Mutating a minibinder against HicB

The target is the HicB protein from Alphaproteobacteria.

Target sequence: MRLYKGYSGSLEFNDEDMVFHGRVLGIRDIVTFEAESADELVKAFHDSVDDYLAFCKERGTEPQKPYSGKLALRTTPEIHALLSKAAANDGKSVNQWISDTLAEVAQKRVDDGSTKVRTRAH

Starting minibinder: MRIERSENYILFILGPGEDMDELAELIKSKYDVEMFESEVSGFKLYKLYDKKNNFVFEIKARLRRRNQ

In silico complex, binder last:
Amino acid sequence: MRLYKGYSGSLEFNDEDMVFHGRVLGIRDIVTFEAESADELVKAFHDSVDDYLAFCKERGTEPQKPYSGKLALRTTPEIHALLSKAAANDGKSVNQWISDTLAEVAQKRVDDGSTKVRTRAH
Amino acid sequence: MRIERSENYILFILGPGEDMDELAELIKSKYDVEMFESEVSGFKLYKLYDKKNNFVFEIKARLRRRNQ
Repeated sequence: MRLYKGYSGSLEFNDEDMVFHGRVLGIRDIVTFEAESADELVKAFHDSVDDYLAFCKERGTEPQKPYSGKLALRTTPEIHALLSKAAANDGKSVNQWISDTLAEVAQKRVDDGSTKVRTRAH
Repeated sequence: MRIERSENYILFILGPGEDMDELAELIKSKYDVEMFESEVSGFKLYKLYDKKNNFVFEIKARLRRRNQ
């Protein structure tokens, strides 16, 4: 499934009940979602992630993440200068500029690499 | 009551007349968990926090709004 707020989900179909079952992946917490149709599945996944995050916030605990969100970048002095200039032009820190730009580019590459619907979100 | 299990989840499926609250109390009485009530996408659920192992898992009832 497409990432939502940094989470992905597994999917399994139960043909006895005609229901999709899924779980949020990459964390020890067991957070599940279910839907009776593919049209409802994405919403159920998003709602379950949102509920998990709200639950953690209400308890004052840190939600588990499958990835730390921290990366080490080694690049050239020339690229570093370009990144610094681009970030300054946009009024952002270098890290913020890189993060924003990579999020957009990575999302597009994930969408283009999928065999899937990319016309609208439901 | 039916239990659906797979590699990655356990789901309790309650039919008409089955009491999710009784199941939740039974689990709480037998296991050292904190319990929190919630509702997501029309599903009533309990989140169970296992303090000893520091993780959360869910019990859900499958309710159809039009079948009541």

Every structure and every effect on binding described here is a computed prediction, and none has been measured.

Problem: In the first round, is R64W expected to increase the binder's affinity for the target?

Solution: No, a decrease is expected. The binder's R64 sits in a loop and only grazes target E36. With tryptophan there, the model cannot place the binder with confidence. Losing a positive charge near a glutamate may play a part, but so faint a contact explains little. The starting sequence remains the working design.

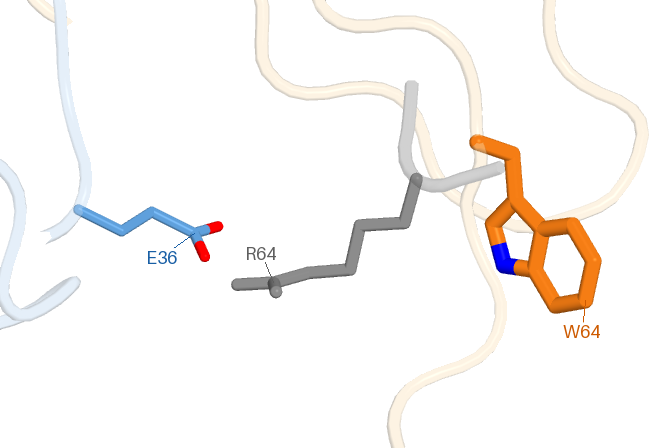
R64W laid onto the earlier pose near target E36, with the old side chain in gray, the new one in orange and the target in blue. Dashes in these pictures mark polar contacts in a single prediction; the text goes by what most predictions agree on, which may be fewer bonds.

Problem: Is F43E/F57L a favourable change for binding the target?

Solution: No, it is predicted to be unfavourable. In the working design, F43 on the fourth strand has no consistent partner on the target, while F57 on the fifth rests against target I30. The variant has no reliable placement. A leucine may cover I30 less well, or a glutamate may unsettle the binder's own sheet, but this round cannot separate the two. Neither mutation is kept.

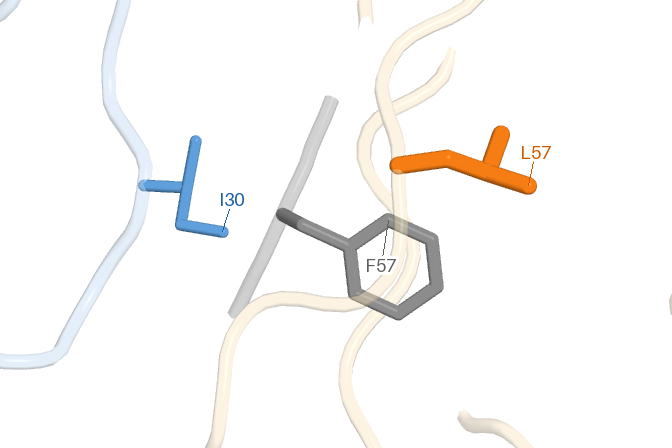
F57L superimposed on the earlier pose, beside target I30.

Problem: Is binding gained or reduced with Y49K/R65Y?

Solution: Gained, and by a large predicted margin. The mutated residues themselves offer little explanation. The binder's Y49, on the fourth strand, lies against target R59, and the lysine replacing it hardly reaches that residue. Loop position 65 makes no lasting contact as either arginine or tyrosine.

What changes is how the binder sits. Its S6 now hydrogen bonds to the backbone of target R28 and leans on target I30, and its Y9 meets target D29. In exchange, binder S41 loses its hydrogen bond to target D47, and binder V56 gives up its backbone hydrogen bond and packing with D29. The new seating may account for the gain, though neither mutation can take the credit alone. Both enter the working design.

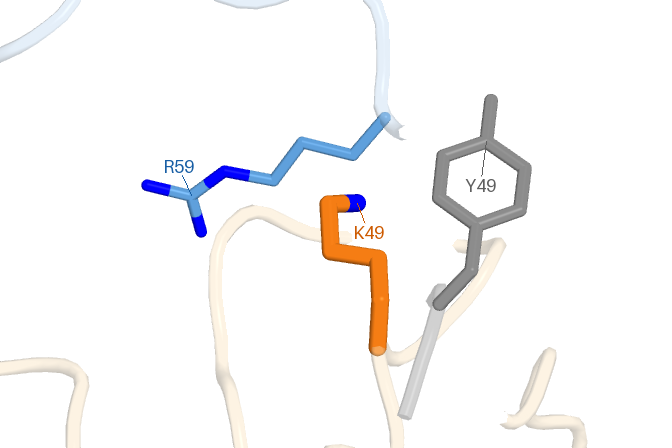
Y49K beside target R59, with the old binder laid onto the new pose.

Problem: What effect does L11I/S38E have on affinity?

Solution: Predicted affinity falls sharply. The binder's L11, on the second strand, makes a hydrophobic contact with target I30, and its S38, on the third, hydrogen bonds to target D51. The variant cannot be docked with any certainty. Glutamate would put a negative charge beside that aspartate, a plausible source of trouble, although isoleucine's different branching could also spoil the fit at I30. The working design stays as it is.

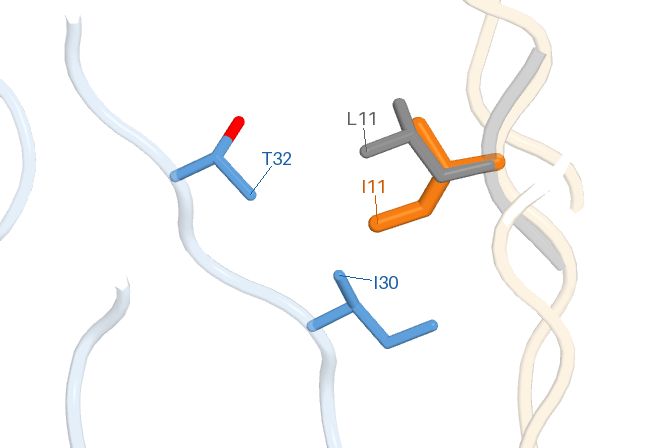
L11I laid onto the earlier pose, with target I30 and T32.

Problem: Is Y9W/S38D expected to raise the affinity?

Solution: No, a large decrease is expected. The binder's Y9, on the second strand, lies across target D29 and I30, and S38 is again the hydrogen-bonding partner of target D51. No dependable pose emerges after the change. Both acidic replacements at position 38 accompany large losses, which fits repulsion from D51. Each comes with a second mutation, however, and here the bulky tryptophan could be responsible. The pair is dropped.

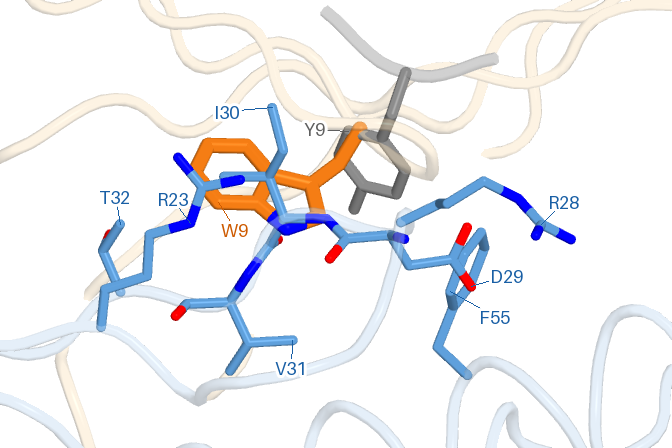
Y9W overlaid on the earlier pose, among target residues including R28, D29 and I30.

Problem: Would K49W be favourable for binding?

Solution: Yes, the prediction is favourable. Where the binder's K49 only brushes target R59, tryptophan settles against both R59 and T61. Elsewhere, binder N8 gains a hydrogen bond to target D29. A broad aromatic ring is a natural partner for arginine's flat, charged tip and its aliphatic stem, whereas lysine brings a like charge and little surface. That probably explains the improvement, and W49 joins Y65 in the working design.

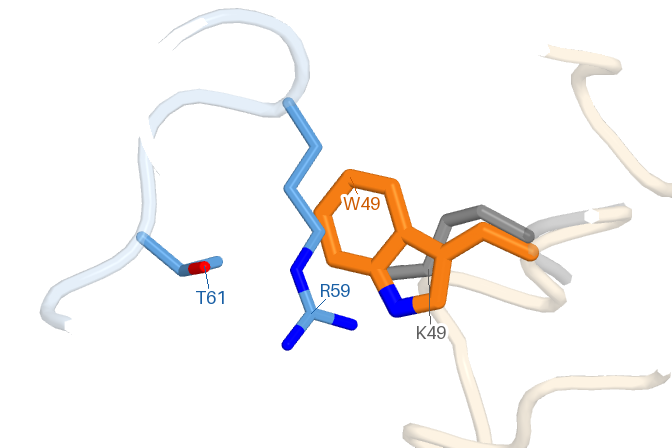
K49W with target R59 and T61.

Problem: Does K47I gain binding or reduce it?

Solution: It greatly reduces predicted binding. The binder's K47, on the fourth strand, does two jobs: its amino group forms a salt bridge with target D51, and its carbon chain lies against target F55. Isoleucine might offer a hydrophobic surface to F55, but it has no charge for D51, and the model no longer finds a convincing complex. The salt bridge looks important, and K47 stays.

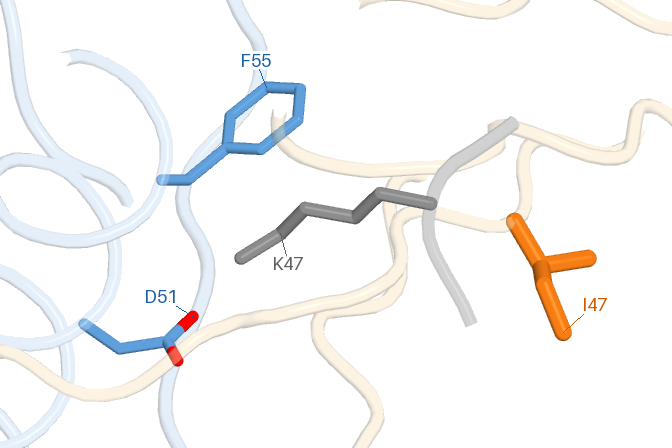
K47I placed on the earlier pose, next to target D51 and F55.

Problem: How does R2Q affect the binder's affinity?

Solution: No discernible effect is predicted. R2, on the binder's first strand, forms salt bridges with target E16 and D17 in the starting design, but in the working design it merely skims target H21. Glutamine makes no stable contact at all. With so little to lose, the position seems indifferent to this swap, and the working design keeps R2.

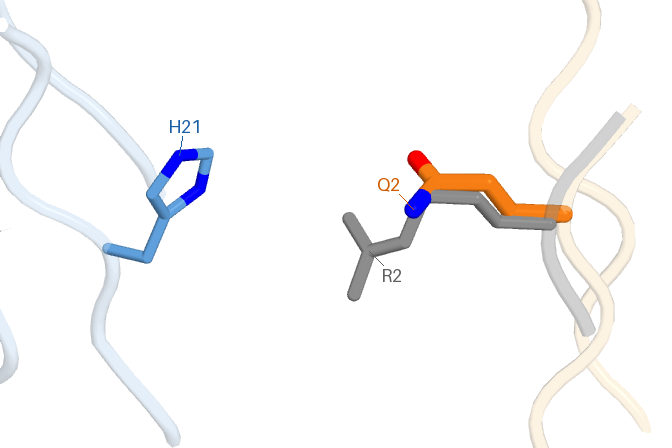
R2Q near target H21.

Problem: Should we expect Y9N to increase affinity?

Solution: No, we should expect a decrease. Like the tyrosine, the binder's new asparagine touches target D29 and I30, and it even adds a hydrogen bond to the I30 backbone. The contacts alone therefore do not explain the loss. Perhaps the aromatic ring fits this patch in a way that a small amide cannot. An extra hydrogen bond is no guarantee of a better design, and Y9 is retained.

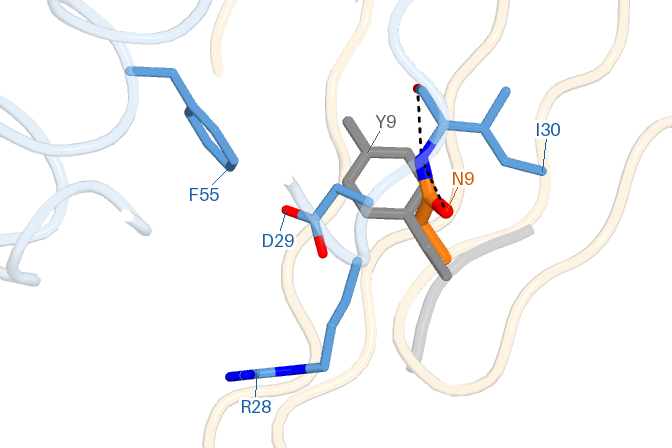
Y9N with target R28, D29, I30 and F55.

Problem: Is Y9L a favourable mutation?

Solution: No, it is predicted to be strongly unfavourable. Leucine keeps the contact with target I30 but loses target D29, and the binder moves. Its S6 no longer hydrogen bonds to the backbone of target R28, its N8 lets go of D29, and its L11 comes away from I30. Hydrophobicity alone is apparently not enough at position 9, where tyrosine may help hold the neighbouring residues in place. The mutation is discarded.

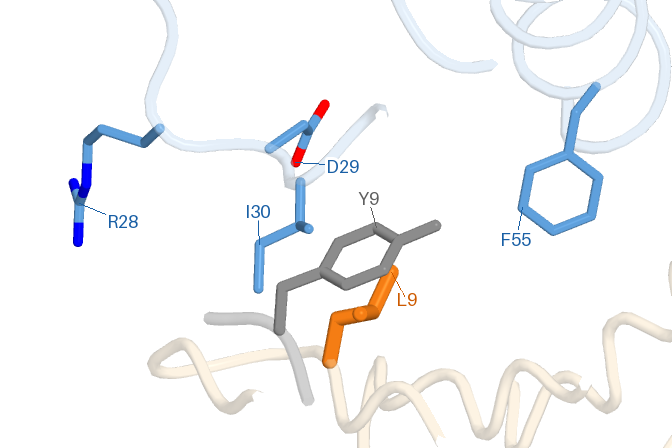
Y9L shown against target R28, D29, I30 and F55.

Problem: Is binding gained or reduced with F36R/W49Y?

Solution: Reduced, and heavily so in the prediction. The binder's F36, on the third strand, nestles against target F55, E58 and R59, while its W49 covers target R59 and T61. The variant's position on the target is uncertain. One mutation brings a positive charge toward R59 and the other shrinks the ring that lies on it, so either could contribute. The working design keeps both of its aromatic residues.

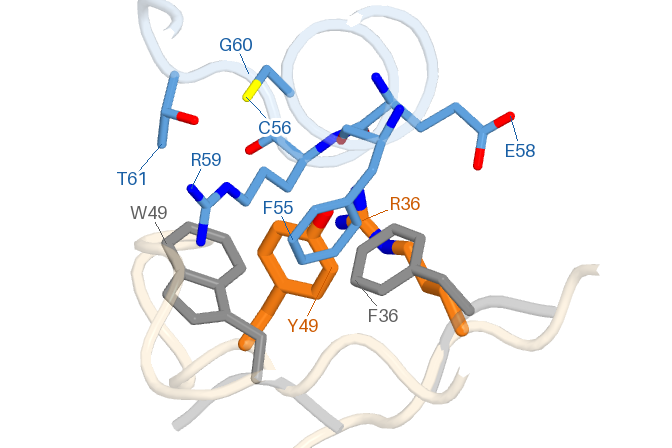
F36R/W49Y laid onto the earlier pose, with target residues including F55, E58, R59 and T61.

Problem: What does F36R/K60Y do to affinity?

Solution: Affinity is predicted to drop steeply. This time the binder's R36 can be placed, forming salt bridges with target D51 and E58 and still touching F55, though no longer R59. On the binder's fifth strand, K60 hydrogen bonds to the side chain and backbone of target T32, whereas tyrosine only grazes T32, F33 and E34. Binder R64 gains a salt bridge with target E36, but binder N8 loses its bond to target D29 and W49 slips off target T61.

The new salt bridges apparently fail to make up for what is lost. F36R has now featured in two large setbacks, though never alone, so its share is unknown. Neither mutation is carried forward.

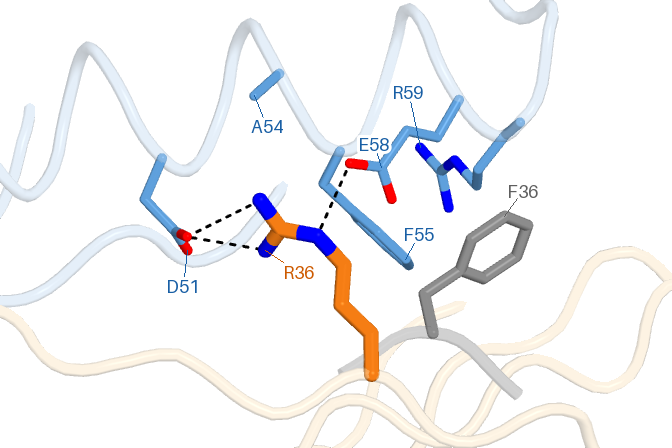
F36R among target D51, F55, E58 and R59.

Problem: Is R2E/S6N expected to strengthen binding?

Solution: No, it is expected to weaken binding considerably. Both positions are on the binder's first strand, where R2 makes glancing contact with target H21 and S6 bonds to the backbone of target R28 while tucking against I30. The variant yields no trustworthy pose. Asparagine may be too large for the serine's place, and the earlier tolerance of R2Q also points toward S6N. A charge reversal is more drastic than R2Q, though, so R2E is not cleared. The working design is unchanged.

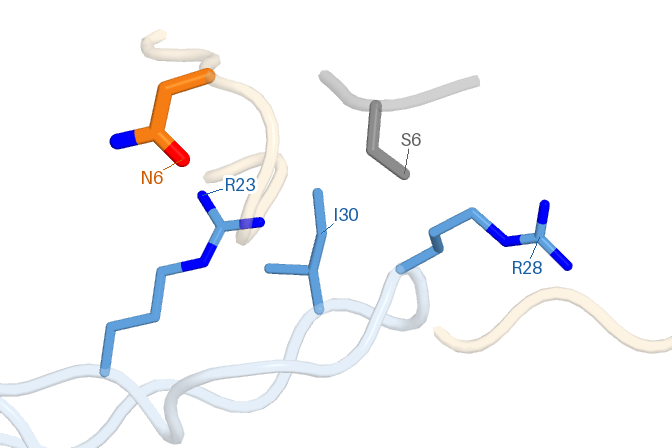
S6N superimposed on the earlier pose, beside target R23, R28 and I30.

Problem: Is K60R a favourable change?

Solution: No, it is computed to be unfavourable. The binder's arginine keeps the positive charge and reproduces the lysine's hydrogen bonds to the side chain and backbone of target T32, so these contacts do not account for the result. The binder does sit differently, which may be the cost of fitting a larger group against the target's strand. K60 remains.

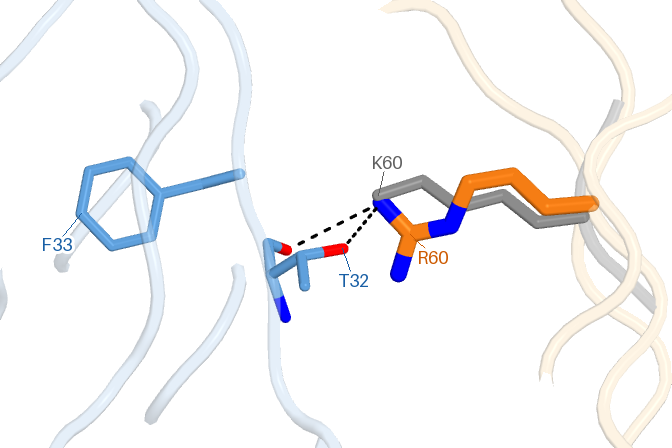
K60R next to target T32 and F33.

Problem: Does E4D/Y9A gain binding or reduce it?

Solution: It reduces predicted binding. On the binder's first strand, E4 is only loosely in touch with target R23 and I30, and aspartate forms a salt bridge with R23. At binder position 9, alanine holds on to target I30 but loses D29. The decline agrees with the other replacements of Y9 and may mask a benefit from D4, but that cannot be established here. Both are left out.

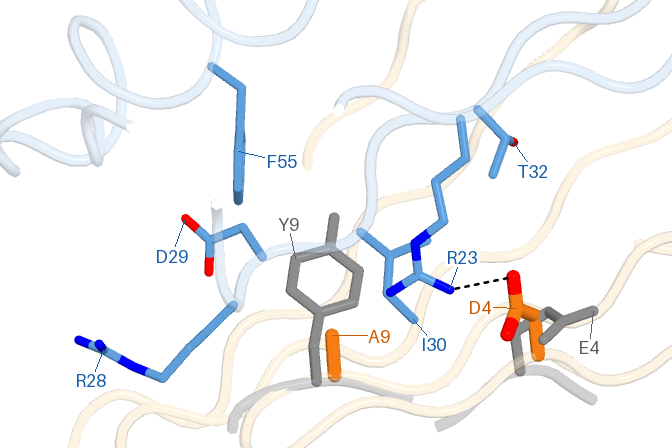
E4D/Y9A with target residues including R23, D29 and I30.

Problem: What is the effect of E7D on affinity?

Solution: There is no discernible predicted effect. The binder's E7 sits in a loop and forms a salt bridge with target R28, and the shorter aspartate does the same. The loop and the arginine are probably flexible enough to absorb the difference in length. The working design continues with E7.

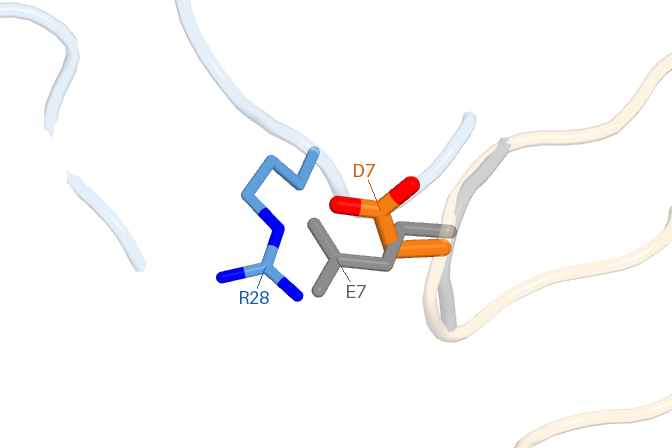
E7D beside target R28.

Problem: Is K47A expected to improve affinity?

Solution: No, a large decrease is expected. The binder's alanine still touches target F55, but the salt bridge with target D51 is gone. Since both a small and a bulky uncharged residue fare badly here, the missing charge is the likeliest common cause. The lysine is kept.

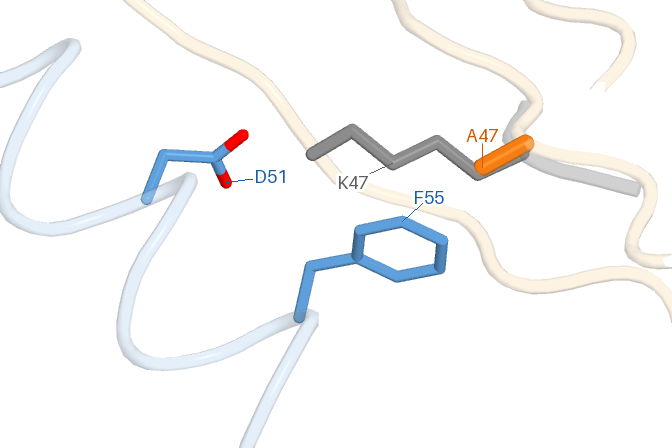
K47A with target D51 and F55.

Problem: Is K47R/K60R favourable for binding?

Solution: It is predicted to be neutral, neither helpful nor harmful. The binder's R47 preserves both the salt bridge with target D51 and the contact with F55, supporting the idea that position 47 needs a long, positive side chain. Its R60 loses the hydrogen bonds to target T32 and only just reaches that residue. Because K60R alone is unfavourable, R47 may be compensating, but it is never tried by itself. Both lysines stay.

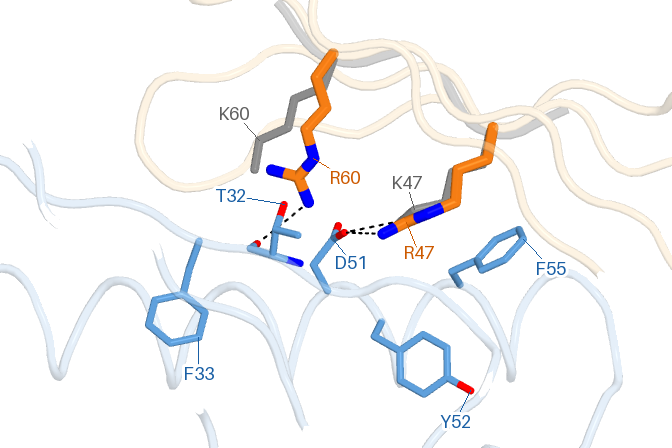
K47R/K60R with target residues including T32, D51 and F55.

The best design overall carries Y49W/R65Y relative to the start, reached through Y49K/R65Y and then K49W. It is predicted to bind far better than the starting design, and its interface is modelled with confidence.

Final minibinder: MRIERSENYILFILGPGEDMDELAELIKSKYDVEMFESEVSGFKLYKLWDKKNNFVFEIKARLRYRNQ

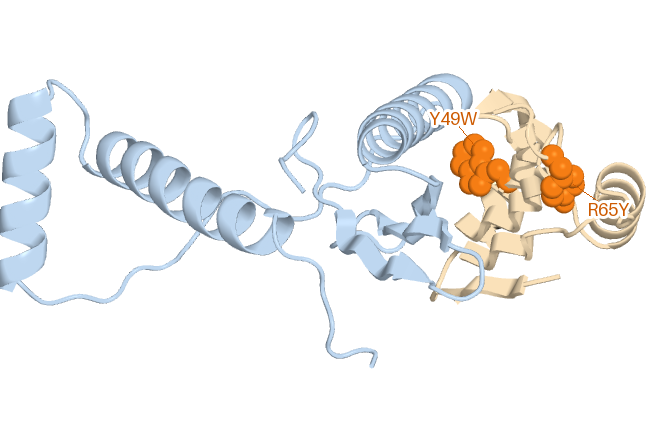
The whole final complex, with the target in pale blue, the binder in pale orange and the side chains that differ from the start as orange spheres.

Along the target's helix, the predictions favor a long, positive side chain at binder position 47, pairing with target D51 and lying against F55. They favor tryptophan over lysine at binder position 49, covering target R59 and T61. Less directly, they support the binder's aromatic F36 against target F55, E58 and R59, and its small, neutral S38 bonded to D51. Binder V40 and S41 extend this face toward target D47.

On the target's neighbouring loop and strand, the predictions favor tyrosine at binder position 9, across target D29 and I30. Around it, the binder's small S6 reaches the backbone of target R28, N8 bonds to D29 and L11 supplies hydrophobic contact with I30, while either acid at position 7 can pair with R28. Lysine is preferred at binder position 60, facing target T32. The binder's Y65 makes no steady contact, and its own contribution is unknown.

The changes to avoid, on these predictions, are removing the charge at binder position 47, replacing Y9 and, more tentatively, putting an acid at position 38 near target D51. New salt bridges and hydrogen bonds deserve caution when they come at the expense of the aromatic contacts already in place.